Student: The target is the replicative helicase inhibitor G39P N-terminal domain-containing protein from Nocardiaceae.

Target sequence: MTTYEVAQRALALAALLDSRLENVEEPAVIQAWASCFDGEDVFTEEALAAVRAHYKKPNPFPVKPGDILAHVKKLPYNSSPERVMAFLARWSQYPYSDAIFRLTGQQFKPTYPTPPGIHGDAAKEAEFHRAEHVAWIKANGHQLVAAAMSNPIPILALE

Starting minibinder: MSLEELRKIWEKLYRKAKKEASKSYEAFMFLMNVNNSLRFFFKVAKLAKSKEDYKRIYKRYLPNQVEYFAKGFKYYFSEELAEELIEILEKLK

The two are predicted to dock like this:
């Protein structure tokens, strides 16, 4: 689902809860909100939950894109399958990171030694392991999501 | 042996292996992977609220790594260093 569709859905719900919001159907308004979500991994159900949470407060100001972003940034990385999948995509290019391991308990295992013709060249070794890592995520995506979703530890930001 | 004592023993082993890993980028990156995994484990294991909670944390993060880490240590460093690693991992069980 595009950031435009996320913004459109969030604005539609917000307008039902807050009569102070005007012009929520205007494409320019929707696009302005969507531009705040670009690169931020905001999913439709999370944005809707953020709008509902905002209006559970007594006497709230009209919701802004930043309110939705603040809500989403507090979510554990394993709070939904979609968030886990976004996390896997975010870390897919980093074969030496332990980020996926921390979330899932599943460790990517780079091939050692790397094949002849690659071994001994750091740039080629890194590219080889990057490709292995992407392939590993693709082949094991369902298992990684299931492992993350079953993790009882709320993985937010571990140092 | 306590969790903190095992962490200190790992730090000593890590320093031995790091000195040898400076010889190849591949060995260095492998060692960083092991170190990152173990540092994270020590951090999360301190949060265990019970023996059962510790067992769940252990089961999630360590048993399926043991063989891979030991083989890499043996290949890049030595049988002796691999045996030291295995001993640490067994005592974490």
């Amino acid at each position: 689902m595009t950031t435009y569709e996320v913004a459109q859905r969030a604005l539609a719900l917000a307008a039902l809860l807050d009569s102070r919001l005007e012009n929520v159907e205007e494409p320019a308004v929707i696009q302005a909100w969507a531009s705040c979500f670009d690169g931020e991994d905001v999913f439709t159900e999370e944005a809707l939950a953020a709008v509902r949470a905002h209006y559970k407060k007594p006497n709230p100001f009209p919701v802004k894109p930043g309110d939705i972003l603040a809500h989403v940034k507090k979510l554990p990385y394993n709070s939904s399958p979609e968030r886990v999948m976004a996390f896997l995509a975010r870390w897919s290019q980093y074969p030496y990171s332990d980020a996926i391991f921390r979330l899932t308990g599943q460790q990517f295992k780079p091939t050692y030694p790397t094949p002849p013709g690659i071994h001994g060249d750091a740039a080629k070794e890194a590219e080889f392991h990057r490709a292995e890592h992407v392939a590993w995520i693709k082949a094991n995506g369902h298992q990684l999501v299931a492992a993350a979703m079953s993790n009882p530890i709320p993985i937010l930001a571990l140092e | 042996m306590s969790l903190e004592e095992l962490r200190k023993i790992w730090e000593k082993l890590y320093r031995k292996a790091k000195k040898e890993a400076s010889k190849s980028y591949e060995a260095f990156m492998f060692l960083m992977n092991v170190n990152n995994s173990l540092r994270f484990f020590f951090k999360v294991a301190k949060l265990a609220k019970s023996k059962e909670d510790y067992k769940r944390i252990y089961k999630r993060y360590l048993p399926n790594q043991v063989e891979y880490f030991a083989k890499g240590f043996k290949y890049y460093f030595s049988e002796e260093l691999a045996e030291e690693l295995i001993e640490i991992l067994e005592k974490l069980k």

All structures and binding outcomes here are computed predictions, not measurements.

In the first trial, does the binder gain or lose affinity with the substitution Glu26Tyr?

Tutor: It loses a great deal of predicted affinity. Glu26, on binder helix 2, hydrogen-bonds to the target's Thr114 and His119. A bulky ring probably cannot replace those bonds, though the variant cannot be placed reliably enough to tell.

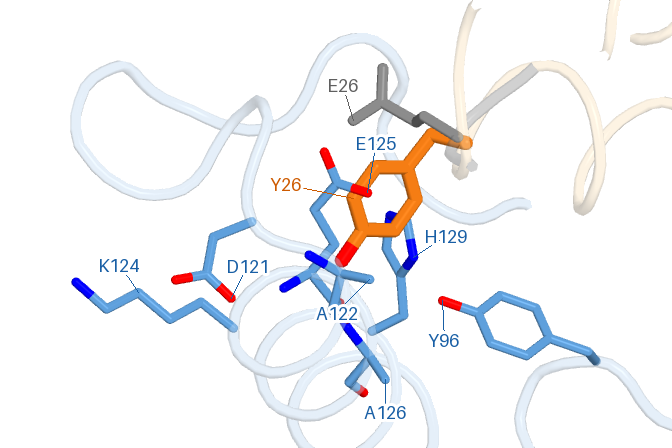
Glu26Tyr overlaid on the starting pose, old side chain gray and new orange, with target residues including Tyr96, Ala122 and Glu125 blue. Here and below, any dashes link polar atoms that lie close in one sampled model; the discussion ignores those that don't recur across predictions.

Student: True or false: Tyr68Thr binds less tightly than the parent sequence, our best so far.

Tutor: True, far less tightly in the prediction. Tyr68, on binder helix 3, lies against target Lys109 and hydrogen-bonds to the Pro110 backbone. Threonine is probably too short for either, but its binding geometry is uncertain.

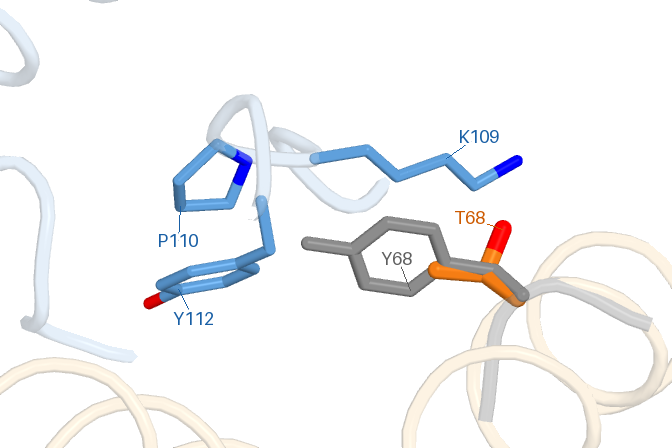
Tyr68Thr overlaid on the starting pose, with target Lys109, Pro110 and Tyr112.

Student: Would Arg60Phe boost affinity?

Tutor: Yes, predicted affinity goes up, making this the parent sequence. On helix 3, arginine hydrogen-bonds to the target backbone at Ala147 and Ser150 and touches Asn151. Phenylalanine instead nestles among Thr104, Gly105, Ala147, Asn151 and Pro152, a patch that seems to suit a flat ring. Binder Ile57 also gains contact with target Ile153.

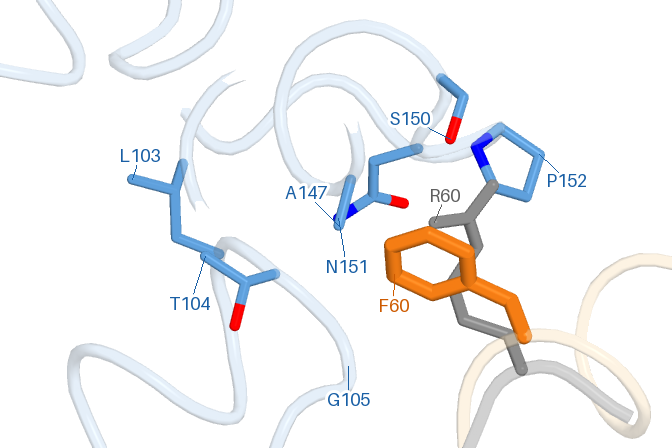
Arg60Phe with target Thr104, Gly105, Ala147, Asn151 and Pro152.

Student: Does Phe40Tyr retain less affinity than the new parent sequence?

Tutor: No, it is predicted to retain about the same. Either ring on helix 2 rests against target Arg102, and the hydroxyl finds no steady partner. Phe40 stays.

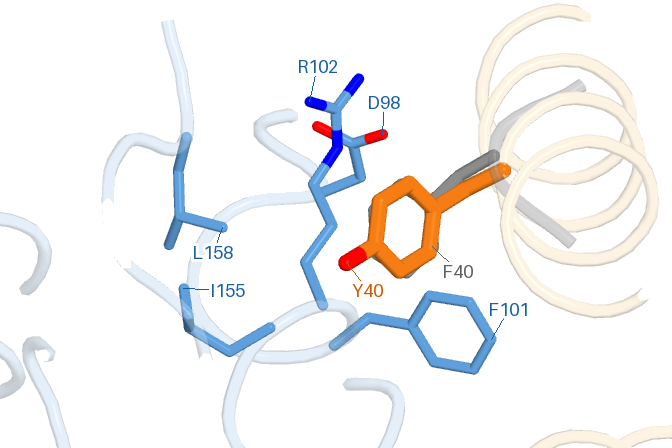
Phe40Tyr with target Asp98, Phe101 and Arg102.

Student: Judge Asn33Ala, Ser37Glu and Phe60Ile together: does binding drop?

Tutor: Yes, predicted binding drops. Ala33 loses the hydrogen bond to target Gln107, Glu37 brings negative charge near target Asp98, and Ile60 keeps only target Asn151 from the ring's patch. Any of these could contribute.

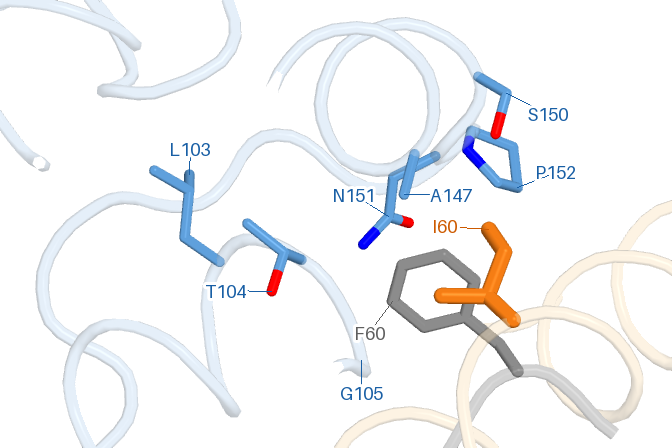
Phe60Ile with target Thr104, Ala147, Asn151 and Pro152.

Student: Does Tyr68Met gain or lose affinity?

Tutor: It loses predicted affinity. In this parent sequence, Tyr68 touches target Gln107, Lys109 and Tyr112; methionine keeps just the first two. Binder Glu26 also loses a hydrogen bond to target Thr114. Together with threonine's result, this suggests that length helps but cannot replace tyrosine's ring and hydroxyl.

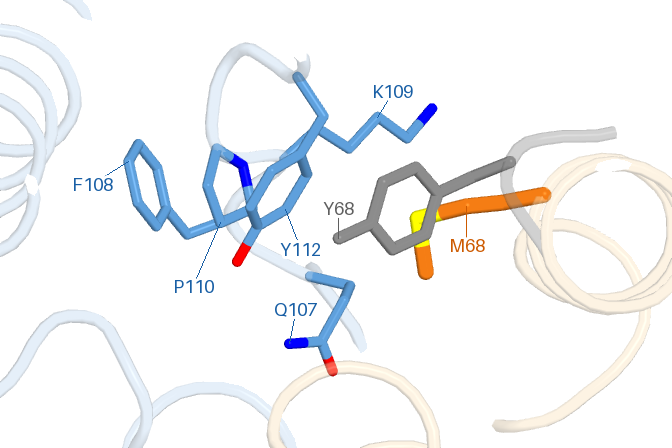
Tyr68Met with target Gln107, Lys109 and Tyr112.

Student: True or false: combining Ser37Val, Glu84Lys and Lys91Leu loosens binding.

Tutor: False; modelled binding is tighter, and all three enter the parent sequence. Val37 keeps target Phe101 and adds Gln107. Along helix 2, Phe40 now reaches target Phe101 and Leu158, and binder Val44 also meets Leu158. Nonpolar valine plausibly suits the Phe101 ring. Positions 84 and 91, on helix 4, make no lasting target contact, but this trial isolates no single substitution.

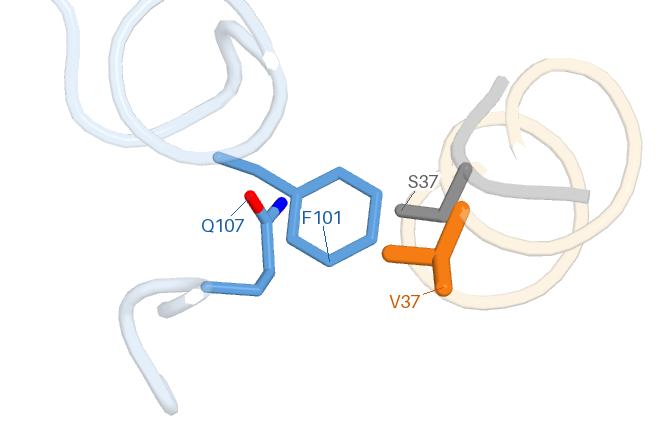
Ser37Val with target Phe101 and Gln107.

Student: True or false: Phe40Met would boost affinity.

Tutor: False; computed affinity goes down. Phenylalanine spans target Phe101, Arg102 and Leu158, whereas methionine holds only Phe101. A flexible chain apparently covers this surface less well than a ring.

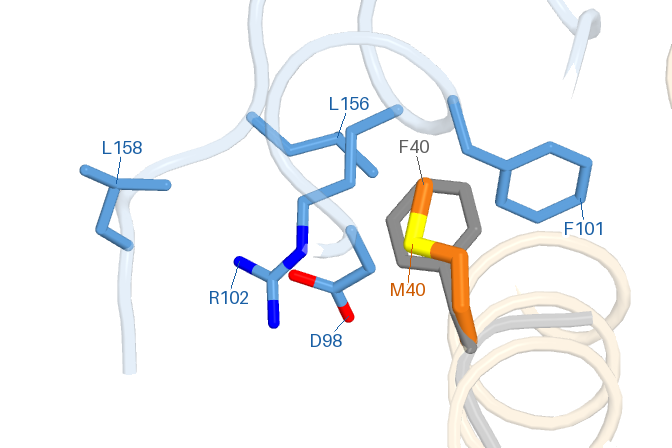
Phe40Met with target Phe101, Arg102 and Leu158.

Student: Does Tyr61Trp retain less affinity?

Tutor: No, predicted affinity is about the same, so Tyr61 stays on helix 3. Both rings touch target Phe101 and Gly105 and hydrogen-bond to the Arg102 backbone. Tryptophan trades the bond to Asn151 for one to the Phe101 backbone and reaches Pro152 and Ile153, so gains and losses may cancel.

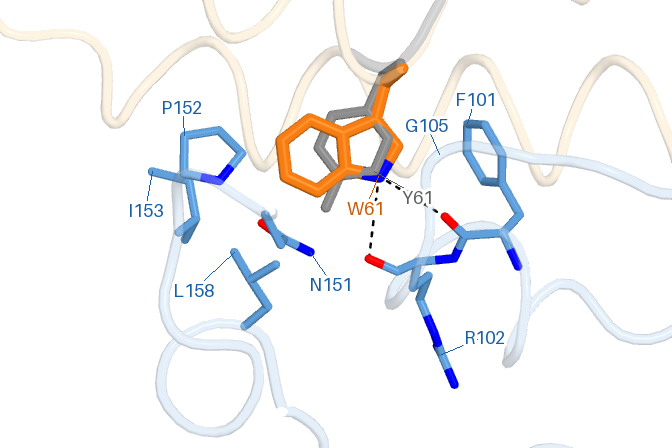
Tyr61Trp with target Phe101, Arg102, Asn151 and Ile153.

Student: Judge Met29Leu, Phe40Met and Gln65Ala together: does binding drop?

Tutor: Yes, modelled binding drops. The binder shifts, with position 29 exchanging target Tyr96 for Tyr112. Met40 lacks the ring's contact with target Leu158, and Ala65 no longer reaches target Gln107. A new salt bridge from binder Lys43 to target Asp98 apparently cannot compensate. Phe40Met is predicted to be unfavorable alone, but the others' share is unknown.

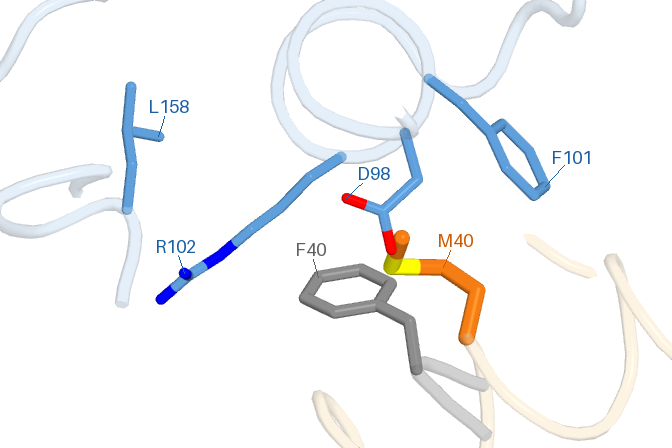
Phe40Met with target Asp98, Phe101, Arg102 and Leu158.

Student: Does Gln65Asn gain or lose affinity?

Tutor: Neither; predicted affinity is conserved, and Gln65 stays. Glutamine leans on target Gln107 from helix 3, while the shorter asparagine only grazes it. Binder Asn33 gains packing against Gln107, perhaps making up the difference.

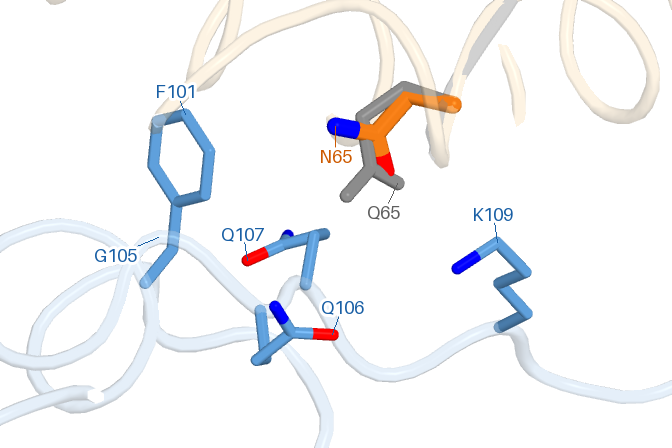
Gln65Asn with target Phe101, Gly105, Gln107 and Lys109.

Student: True or false: Ser22Lys, Phe60Arg and Tyr76Phe together loosen binding.

Tutor: False; predicted binding is roughly equal, and the parent sequence stands. Lys22, on helix 1, has no steady target partner, and Phe76 still meets target Tyr112 without a hydroxyl. Arg60 regains its bonds to the target backbone at Ala147 and Ser150. The contacts don't explain why undoing the earlier improvement costs nothing evident here.

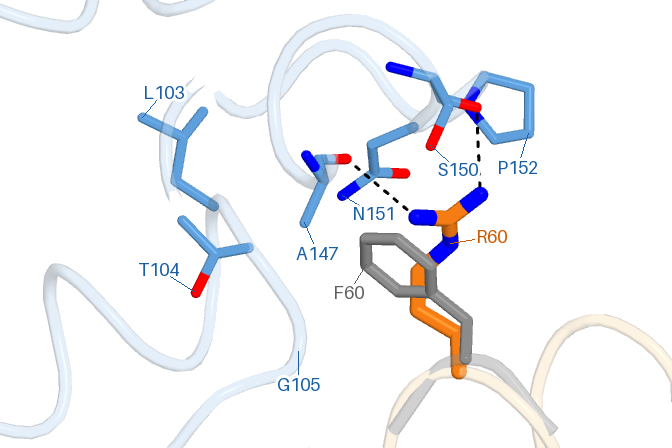
Phe60Arg with target Ala147, Ser150 and Asn151.

Student: Would Phe30Val, Phe40Ser and Ile57Met together boost affinity?

Tutor: No, expected affinity goes down. Val30 and Met57 keep their respective target partners, Tyr112 and Ile153. Ser40 hydrogen-bonds to target Asp98, but both it and binder Val44 lose target Leu158, and binder Lys43 nears the like charge of target Arg102. Losing the ring at 40 is a plausible cause, though not isolated here.

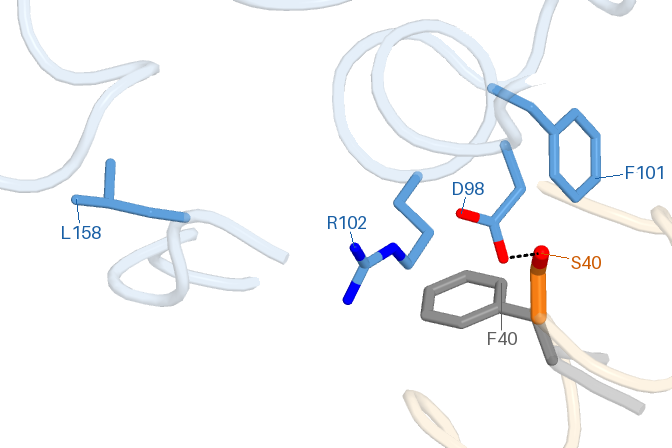
Phe40Ser with target Asp98, Phe101, Arg102 and Leu158.

Student: Does Asn64Asp retain less affinity?

Tutor: No, it retains about the same computed affinity, so Asn64 stays. On helix 3, a backbone hydrogen bond to target Lys109 gives way to a salt bridge with it. The cost of drawing both charges away from water may offset their attraction.

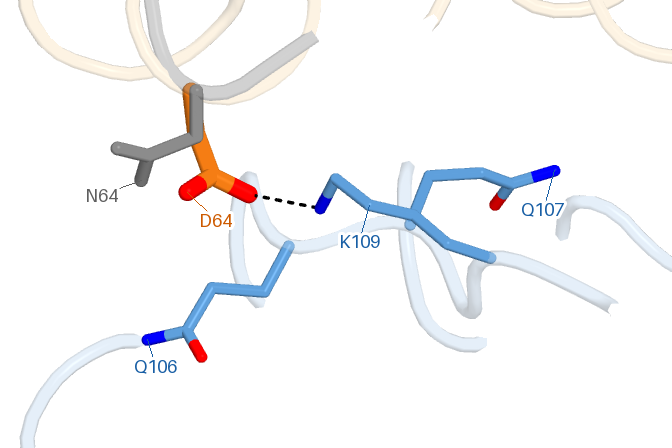
Asn64Asp with target Gln106, Gln107 and Lys109.

Student: Judge Glu26Asp, Phe30Met and Leu47Arg together: does binding drop?

Tutor: No, it is predicted to hold steady, and none is kept. Asp26 preserves the hydrogen bond to target His119 but loses those to Thr114. Met30 only brushes target Tyr112, and Arg47, like leucine, skims target Ile153. New contacts, including binder Met29 against Tyr112, may compensate.

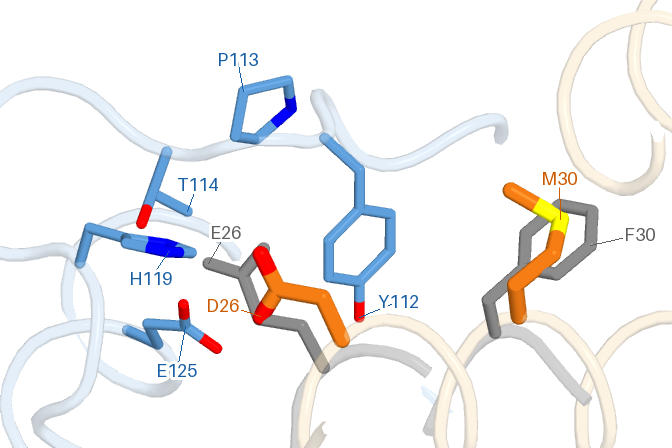
Glu26Asp and Phe30Met with target Tyr112, Thr114 and His119.

Student: Which design is best overall?

Tutor: The one carrying Ser37Val, Arg60Phe, Glu84Lys and Lys91Leu. It is predicted to bind far better than the start, with a confidently modelled interface.

Final sequence: MSLEELRKIWEKLYRKAKKEASKSYEAFMFLMNVNNVLRFFFKVAKLAKSKEDYKRIYKFYLPNQVEYFAKGFKYYFSEELAEKLIEILELLK

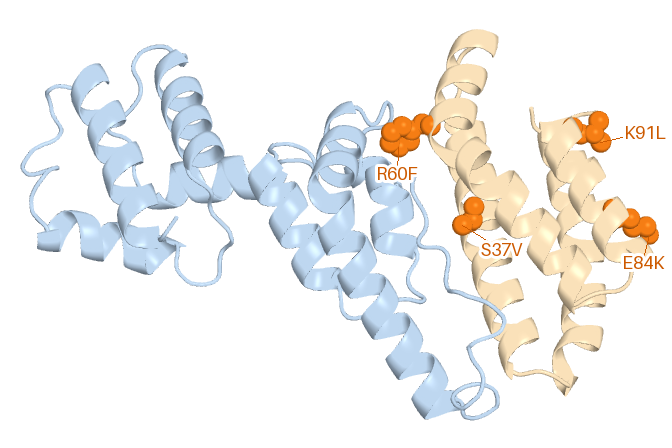
The final complex, target pale blue and binder pale orange, with side chains changed from the start as orange spheres.

Student: What does this target want from a binder?

Tutor: The predictions favor an aromatic-rich face on binder helices 2 and 3. They prefer a ring at 40 beside target Phe101, Arg102 and Leu158, tyrosine at 68 along target Lys109, and either tyrosine or tryptophan at 61. At 60, phenylalanine wins the direct comparison, although arginine keeps level in one combination. An acidic side chain at 26 appears to suit target His119, and valine at 37 may suit target Phe101, though it never appears as a lone substitution.

The predictions discourage tyrosine at 26, threonine or methionine at 68, and methionine at 40. Glutamate at 37, serine at 40 and isoleucine at 60 are suspect only from combined trials. Binder positions 64 and 65 tolerate conservative substitutions, but even a new salt bridge at 64 brings no predicted gain.